# Editing an antibody against a bacterial glutaredoxin

Our target is a glutaredoxin from Gammaproteobacteria: MPRYILDESKIHPRIQSTVENSFREVVEEVISMVEKEPVVVIGMAGNPNCKRACKILDKQKKAYRYVEYGSYLKEWRKRNALKMWTGWKTFPMVFIDGILIGGAEDLKKWGQGE

We start from this antibody Fv, with its heavy chain (HC) and light chain (LC) each numbered sequentially: VH: QVQLQQSGAELVKPGASVKISCKASGYTFIYARDNWVKQRPGKGLEWIGQIYLEDGETNYNGKFKGKATLTADKSSSTAYMQFSSLTSEDSAVYFCARRVVSYEGLQHYWGQGTTLTVSS VL: DIQMTQTTSSLSASLGDRVSISCRASQDIDKYLNWYQQKPDGTVKLLIHYTAFLQSGVPSRFSGSGFGTDYSLTITNLEQEDIATYFCQQTLSYPYTFGAGTKLEIK

Computed backbone of the complex, before any changes:
Amino acid sequence: MPRYILDESKIHPRIQSTVENSFREVVEEVISMVEKEPVVVIGMAGNPNCKRACKILDKQKKAYRYVEYGSYLKEWRKRNALKMWTGWKTFPMVFIDGILIGGAEDLKKWGQGE
Amino acid sequence: QVQLQQSGAELVKPGASVKISCKASGYTFIYARDNWVKQRPGKGLEWIGQIYLEDGETNYNGKFKGKATLTADKSSSTAYMQFSSLTSEDSAVYFCARRVVSYEGLQHYWGQGTTLTVSS
Amino acid sequence: DIQMTQTTSSLSASLGDRVSISCRASQDIDKYLNWYQQKPDGTVKLLIHYTAFLQSGVPSRFSGSGFGTDYSLTITNLEQEDIATYFCQQTLSYPYTFGAGTKLEIK
């Protein structure tokens, strides 16, 4: 069963363009990275789980691309766009081979649980 | 549903060149890699190479370097594979297989295959 | 180049059976392994991406697992439509090599 998304026909035409285009550019940026890099970690400054995810990958000697979208008060609209797109409400967002694995704990579990 | 349409069967003579196309119907893809795969009758699959549609970057199996050339038309989401100096060893079915990342996530498509016959 | 070995070239089973098809890599491929189905008419589709992720439209009776160098595709409740050749492919490093295939026949 797919996640709940409000049907386009239930959005007033006056605001459809705004809803459709909200922060499309940041989503496209992440899509491009996910296509190019086997492992992508999307994070934010000051989040210990972002560092934890990178540490897990470092211990496994896996190459990855880490990208930060601001801190608590900076770039929150971009982070909201990414959360709305993926449905994942926290950082980090870890992508491996185009698959959203989840956060740091999910990454640990996927790697055979060390 | 997206479909990959490959160009039709080719019957050519040794030494000739041929160009096989692979076009997506219904969508224009930006973040897509088109892979090419060779299958001789009764044989397994061989990866020839790939091309990234966004910027034209290519990666080749060393076995096919100098034999195959991959190109793409980004605006039409069409990939091409050109062979040169054909021999009977090049007679095979050639597949395009496309890996696409979009706002809908990761998706994979295969073309129907193109039969190439090289005979004198 | 990473070599992919499917030691079983053909497999016969009965409708409703459970079968597993093995694939071994010459080195650790870190779960970067796909499974493909080629029907007798020659058409090919991806069944499983990245060891275990089923593609949309693939029946849940197909599953994949593996780690390191050893991977498997499992099919339960075999159906007539499962008559095909199954290929593994590593996607860790170029060239993205395939196994030789395992042909599944129904008795």

Every structure and binding outcome here is a computed prediction, and none has been measured.

## 1. LC positions 30 and 32

With the starting antibody as our template, we change LC Asp30 to Thr and LC Tyr32 to Arg. In the first light-chain loop, the aspartate forms a salt bridge with target Lys62, and the tyrosine rests against target Asp97.

Relative to the template, this pair is likely detrimental to binding. LC Thr30 makes no lasting contact, and LC Arg32 sits near Lys62. We have probably traded attraction for repulsion, so we keep the template.

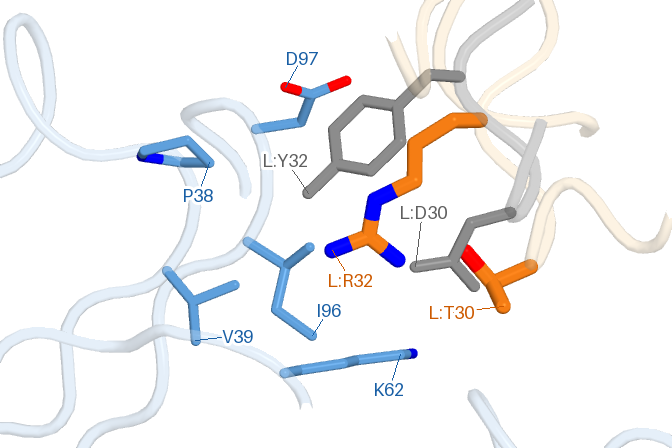
LC Tyr32 to Arg and LC Asp30 to Thr near target Lys62 and Asp97, with old side chains gray, new ones orange and target residues blue. Here and below, any dashes link polar atoms that lie close in one sampled model; the text goes by what most predictions agree on, which may be fewer bonds.

## 2. HC position 33 and LC position 30

Now we take HC Arg33 to Lys and LC Asp30 to Gln. The old residues form salt bridges with target Glu35 and Lys62, respectively.

Predicted affinity for this mutant goes down. HC Lys33 only grazes Glu35, suggesting that positive charge needs arginine's reach and shape here. LC Gln30 still touches Lys62, with a backbone hydrogen bond, but cannot pair with its charge. Either lost bridge could matter, and neither edit stays.

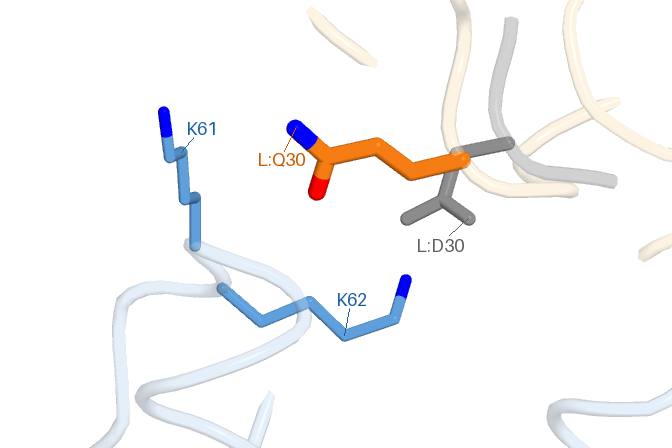
LC Asp30 to Gln beside target Lys61 and Lys62.

## 3. HC position 52 and LC position 31

Next come HC Tyr52 to Asn and LC Lys31 to Val. The tyrosine lies against target Glu35 and Lys36, hydrogen bonding to the glutamate. The lysine leans on target Trp110 and bonds to its backbone.

Here is the prediction: binding is sharply down. The mutant has no reliable docked structure, so we cannot read new contacts. Shortening both side chains may remove support at two separate patches. The template stands.

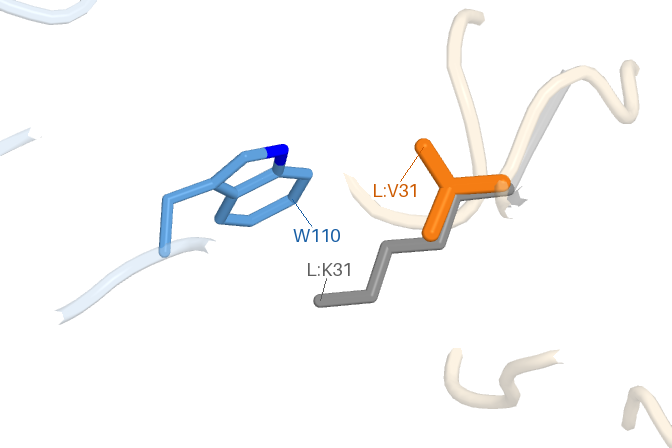
LC Lys31 to Val, laid onto the template's pose, beside target Trp110.

## 4. HC position 53 and LC position 31

We try HC Leu53 to Phe with LC Lys31 to Arg. The leucine has no regular contact with the target, while the lysine holds target Trp110 through packing and a backbone hydrogen bond.

These edits are likely highly beneficial for binding. LC Arg31 keeps that hold and extends to target Gly113, while HC Phe53 stays off the target. Elsewhere, HC Glu57 gains a salt bridge with target Lys36, and HC Arg33 bonds to the backbone of target Glu35, although HC Tyr52 loses its hydrogen bond there.

Arginine's broad, flat tip plausibly suits the target's tail, but the phenylalanine could help indirectly by adjusting its loop. Both edits enter the template.

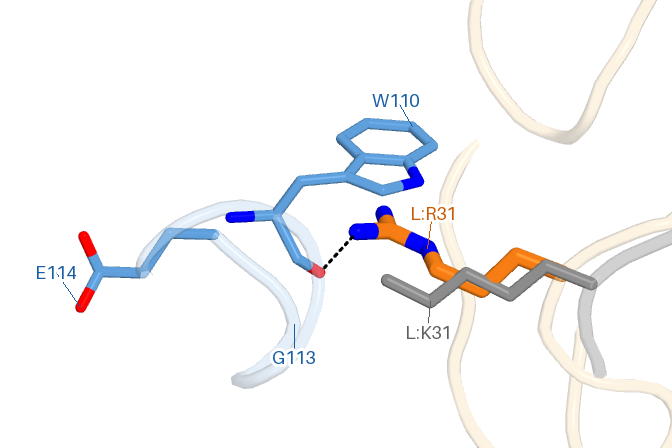
LC Lys31 to Arg with target Trp110, Gly113 and Glu114.

## 5. HC positions 52, 55 and 101

This mutant combines HC Tyr52 to Asp, HC Asp55 to Ser and HC Val101 to Asp. The tyrosine covers target Glu35 and Lys36, the aspartate pairs with Lys36, and the valine nestles against target Ile31, Val34 and Glu35.

Predicted affinity falls steeply, and no dependable pose emerges. A likely explanation is that we have put negative charges beside Glu35, one on a greasy patch of helix, while removing a partner for Lys36. We carry none of these forward.

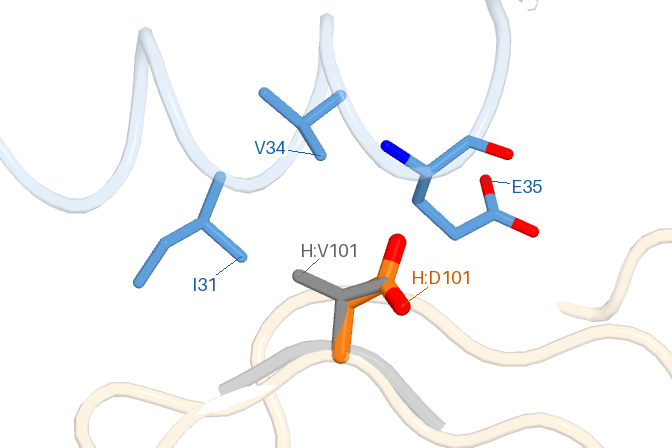
HC Val101 to Asp, laid onto the template's pose, with target Ile31, Val34 and Glu35.

## 6. LC positions 52 and 53

In the second light-chain loop, we change LC Ala52 to Asn and LC Phe53 to His. The alanine just brushes target Trp110, and the phenylalanine contacts both target Ile99 and Trp110.

The computed verdict is that binding is down. LC Asn52 still hardly reaches Trp110, and LC His53 retains only Ile99. LC Arg31 also loses target Gly113. In this setting, the pair seems to loosen the hold around the tryptophan. The template is unchanged.

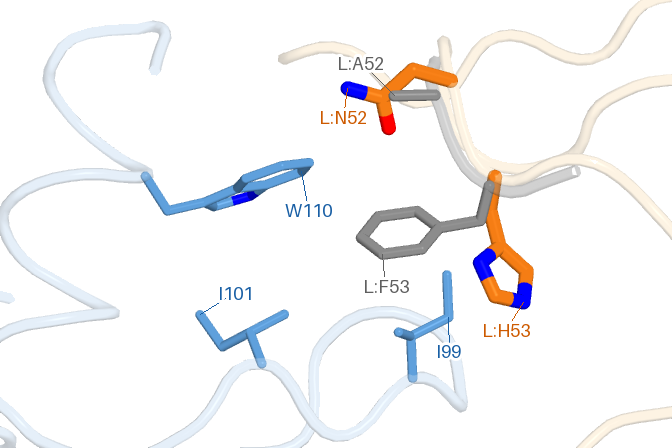
LC Phe53 to His and LC Ala52 to Asn near target Ile99, Ile101 and Trp110.

## 7. HC position 52 and LC positions 50 and 53

Consider HC Tyr52 to Phe, LC Tyr50 to Leu and LC Phe53 to His. The heavy-chain tyrosine lies on target Glu35 and Lys36. The light-chain tyrosine touches target Ile96, Asp97 and Trp110, hydrogen bonding to the last, and the phenylalanine touches target Ile99 and Trp110.

Compared with the template, the combination is likely beneficial. HC Phe52 preserves the packing without a hydroxyl. LC Leu50 gives up the hydrogen bond but adds Ile99, while LC His53 again touches only Ile99. LC Arg31 gains a bond to the backbone of target Glu114, and HC Tyr31 bonds to target Glu28.

Leucine may fit this hydrophobic patch more snugly, though we cannot divide the credit. All three edits join the template.

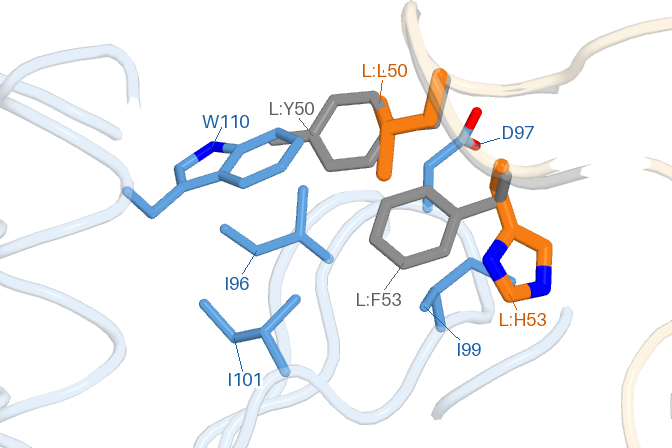
LC Tyr50 to Leu and LC Phe53 to His among target Ile96, Asp97, Ile99 and Trp110.

## 8. LC positions 32 and 52

We now pair LC Tyr32 to Phe with LC Ala52 to Asn. The tyrosine sits against target Ile96 and Asp97, and the alanine has no consistent contact.

Predicted affinity goes up. LC Phe32 adds target Pro38, a nonpolar neighbor that may suit a ring without a hydroxyl. LC Asn52 and LC His53 both now meet target Trp110, although LC His49 loses a hydrogen bond to Asp97.

Notice that this asparagine and histidine also appeared together in mutant 6, so their value may depend on neighbors such as LC Leu50. This mutant becomes the template.

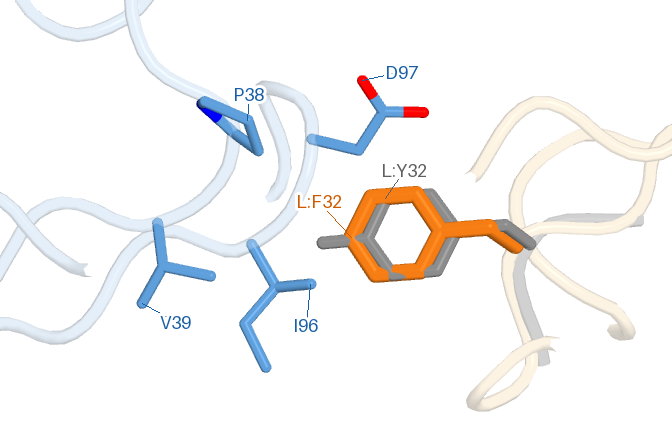
LC Tyr32 to Phe with target Pro38, Ile96 and Asp97.

## 9. LC positions 31, 50 and 52

Our edits are LC Arg31 to Gly, LC Leu50 to Tyr and LC Asn52 to Ala. All three old residues touch target Trp110. The arginine also bonds to the backbone there and at target Glu114, and the leucine contacts target Ile96, Asp97 and Ile99.

The prediction here is that binding is down. LC Gly31 and LC Ala52 fall out of contact, LC Tyr50 misses Ile99, and LC His53 leaves Trp110. The cluster around the tryptophan appears to unravel, so we keep the template.

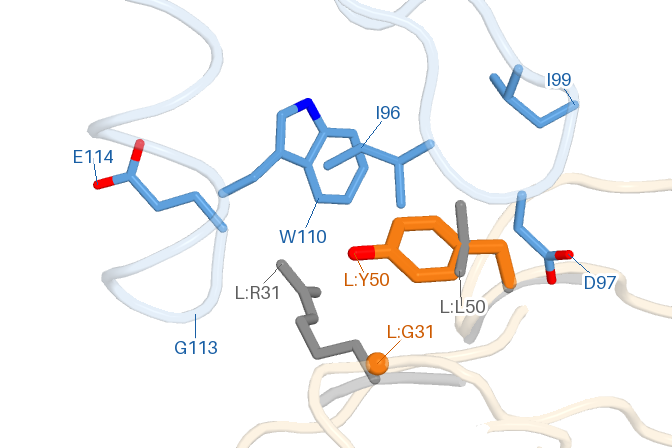
LC Leu50 to Tyr and LC Arg31 to Gly near target Ile99, Trp110 and Glu114.

## 10. HC positions 32, 33 and 52

Back on the heavy chain, we make HC Ala32 to Ser, HC Arg33 to Met and HC Phe52 to Tyr. The alanine skims target Glu35, the arginine grips it through a salt bridge and backbone hydrogen bonds, and the phenylalanine covers it and target Lys36.

This set is likely very detrimental to binding. HC Ser32 and HC Met33 lack steady contacts, and HC Tyr52 keeps only Lys36. HC Arg99 picks up a bridge to Glu35, but hydrogen bonds to target Glu28 and Trp85 disappear. Earlier templates accommodated the tyrosine, making the lost arginine our main suspect. We discard the set.

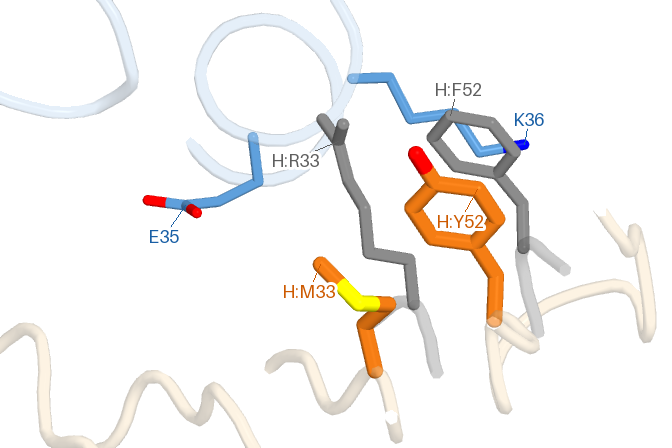
HC Phe52 to Tyr and HC Arg33 to Met beside target Glu35 and Lys36.

## 11. HC position 99 and LC positions 30 and 32

Next are HC Arg99 to Met, LC Asp30 to Ser and LC Phe32 to Gln. The arginine forms a salt bridge with target Asp97, the aspartate forms one with target Lys62, and the phenylalanine spans target Pro38, Ile96 and Asp97.

Predicted affinity drops a long way. HC Met99 touches target Glu35 instead, LC Ser30 offers Lys62 a hydrogen bond, and LC Gln32 scarcely meets Asp97. Neutral substitutes probably cannot make up for the lost charge pairs and ring packing. The template stays.

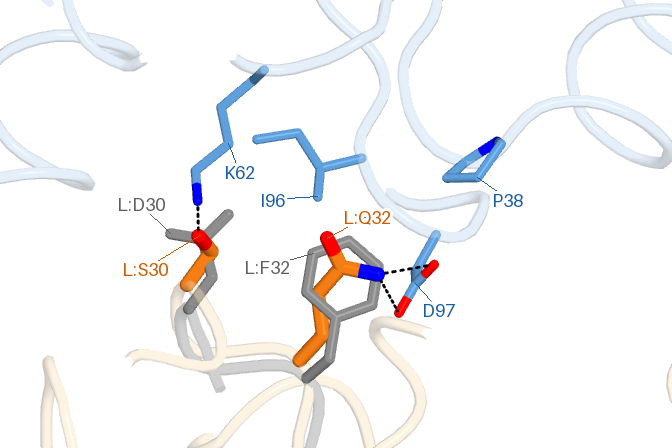
LC Phe32 to Gln and LC Asp30 to Ser near target Pro38, Lys62, Ile96 and Asp97.

## 12. HC positions 99 and 103

In the third heavy-chain loop, we change HC Arg99 to Tyr and HC Tyr103 to Phe. The arginine pairs with target Asp97, and the tyrosine's backbone hydrogen bonds to target Trp85.

The computed call is that binding is down. HC Phe103 keeps its bond and gains packing against target Arg24, Val27, Glu28 and Ile31. HC Tyr99, however, leaves Asp97 for target Glu35. The missing salt bridge may outweigh the extra packing, and we adopt neither edit.

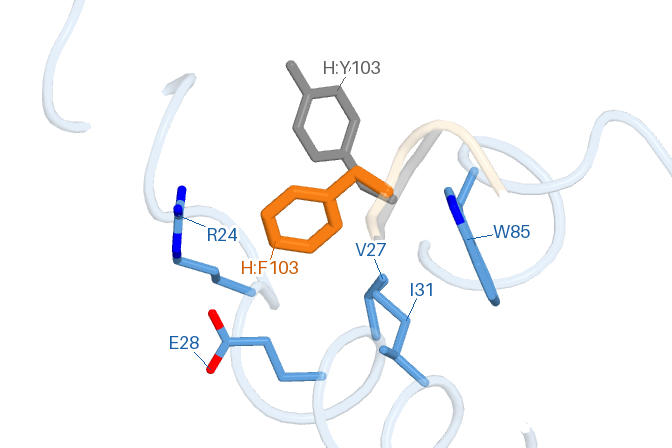
HC Tyr103 to Phe with target Arg24, Val27, Glu28, Ile31 and Trp85.

## 13. LC positions 31 and 50

We try LC Arg31 to Gln with LC Leu50 to Tyr. The arginine reaches target Trp110, Gly113 and Glu114, while the leucine sits among target Ile96, Asp97, Ile99 and Trp110.

Against the template, these edits are likely detrimental. LC Gln31 touches Trp110 but makes neither backbone bond, perhaps because it is shorter. LC Tyr50 again misses Ile99, and LC His53 loses Trp110. Either edit could be responsible, and the template remains.

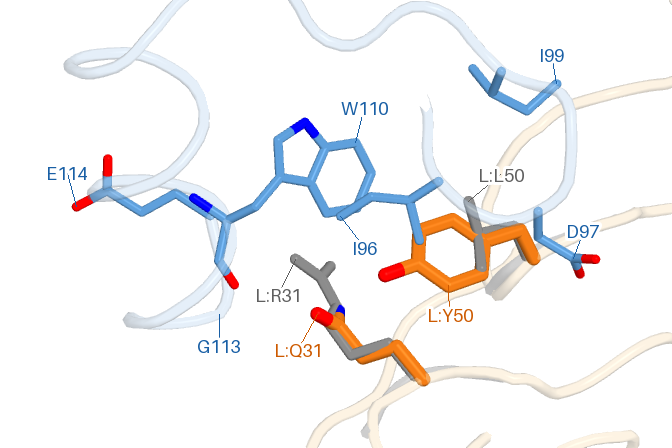
LC Leu50 to Tyr and LC Arg31 to Gln near target Ile99, Trp110 and Glu114.

## 14. HC positions 33 and 54 and LC position 31

This mutant has HC Arg33 to Lys, HC Glu54 to Phe and LC Arg31 to His. The heavy-chain arginine holds target Glu35, the glutamate hydrogen bonds to target Ser32, and the light-chain arginine bonds to the backbone of target Trp110 and Glu114.

Predicted affinity goes far down. HC Lys33 and HC Phe54 only brush Glu35, and LC His31 retains just the packing on Trp110. Polar anchors vanish on both chains, which probably explains the large drop. We keep the template.

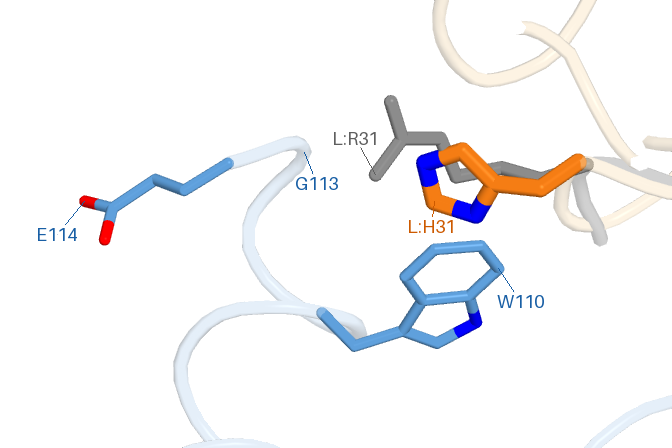
LC Arg31 to His with target Trp110, Gly113 and Glu114.

## 15. LC positions 31 and 50

Here we make LC Arg31 to Lys and LC Leu50 to Tyr, the starting residues at both sites. The arginine spans target Trp110, Gly113 and Glu114, and the leucine touches target Ile96, Asp97, Ile99 and Trp110.

The prediction is that binding is down. Both new residues hydrogen bond to Trp110, yet LC Lys31 misses Gly113 and Glu114, LC Tyr50 misses Ile99, and LC His53 slips off the tryptophan. Broader coverage seems to favor arginine and leucine as a pair, so they stay.

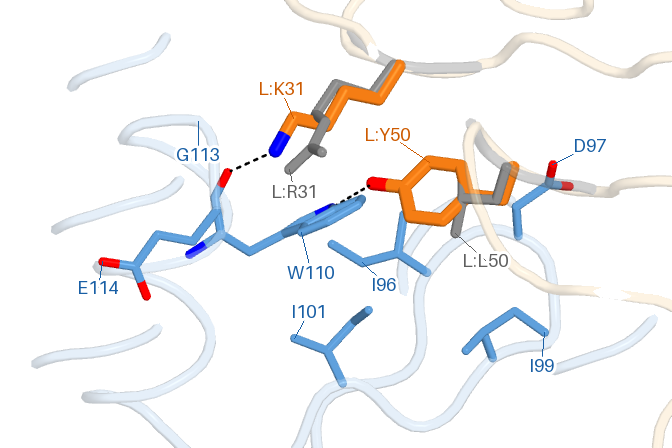
LC Leu50 to Tyr and LC Arg31 to Lys near target Ile99, Trp110, Gly113 and Glu114.

## What this target wants

Our best design is mutant 8: VH: QVQLQQSGAELVKPGASVKISCKASGYTFIYARDNWVKQRPGKGLEWIGQIFFEDGETNYNGKFKGKATLTADKSSSTAYMQFSSLTSEDSAVYFCARRVVSYEGLQHYWGQGTTLTVSS VL: DIQMTQTTSSLSASLGDRVSISCRASQDIDRFLNWYQQKPDGTVKLLIHLTNHLQSGVPSRFSGSGFGTDYSLTITNLEQEDIATYFCQQTLSYPYTFGAGTKLEIK

It carries HC Phe52 and HC Phe53, together with LC Arg31, LC Phe32, LC Leu50, LC Asn52 and LC His53. Its modelled interface is confident, and it is predicted to bind far better than the start.

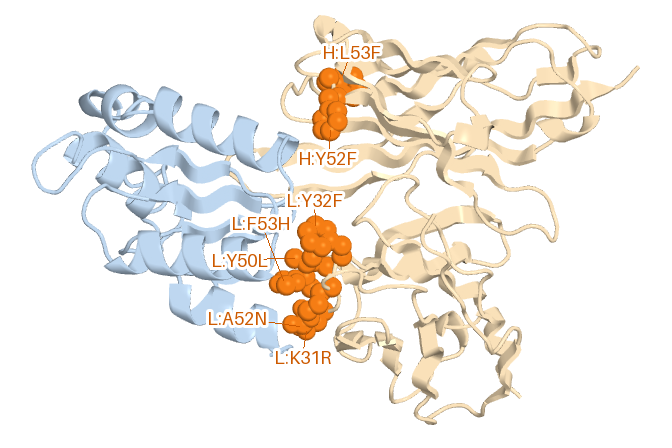
The whole final complex, with the target pale blue, the antibody pale orange and side chains that differ from the start as orange spheres.

Because the edits always came in groups, our advice for any single position is an inference. The predictions favor matching the target's exposed charges: HC Arg33 for Glu35, HC Arg99 for Asp97, HC Asp55 and HC Glu57 for Lys36, and LC Asp30 for Lys62. Along the target helix that carries Glu35, they favor aromatic rings at HC 31 and HC 52 and a small nonpolar side chain at HC 101.

Around target Pro38, Ile96, Ile99 and Trp110, the predictions favor close nonpolar packing from LC Phe32 and LC Leu50, with LC Asn52 and LC His53 helping only in the right company. LC 31 appears to want arginine, which can lie against the tryptophan and bond to the backbone of the target's tail.

The predictions warn against trading salt bridges for neutral contacts, treating lysine as equivalent to arginine, and shortening the side chains that cover Trp110. They also disfavor a positive charge beside target Lys62, or negative charges where the binder packs against target Ile31 and Glu35.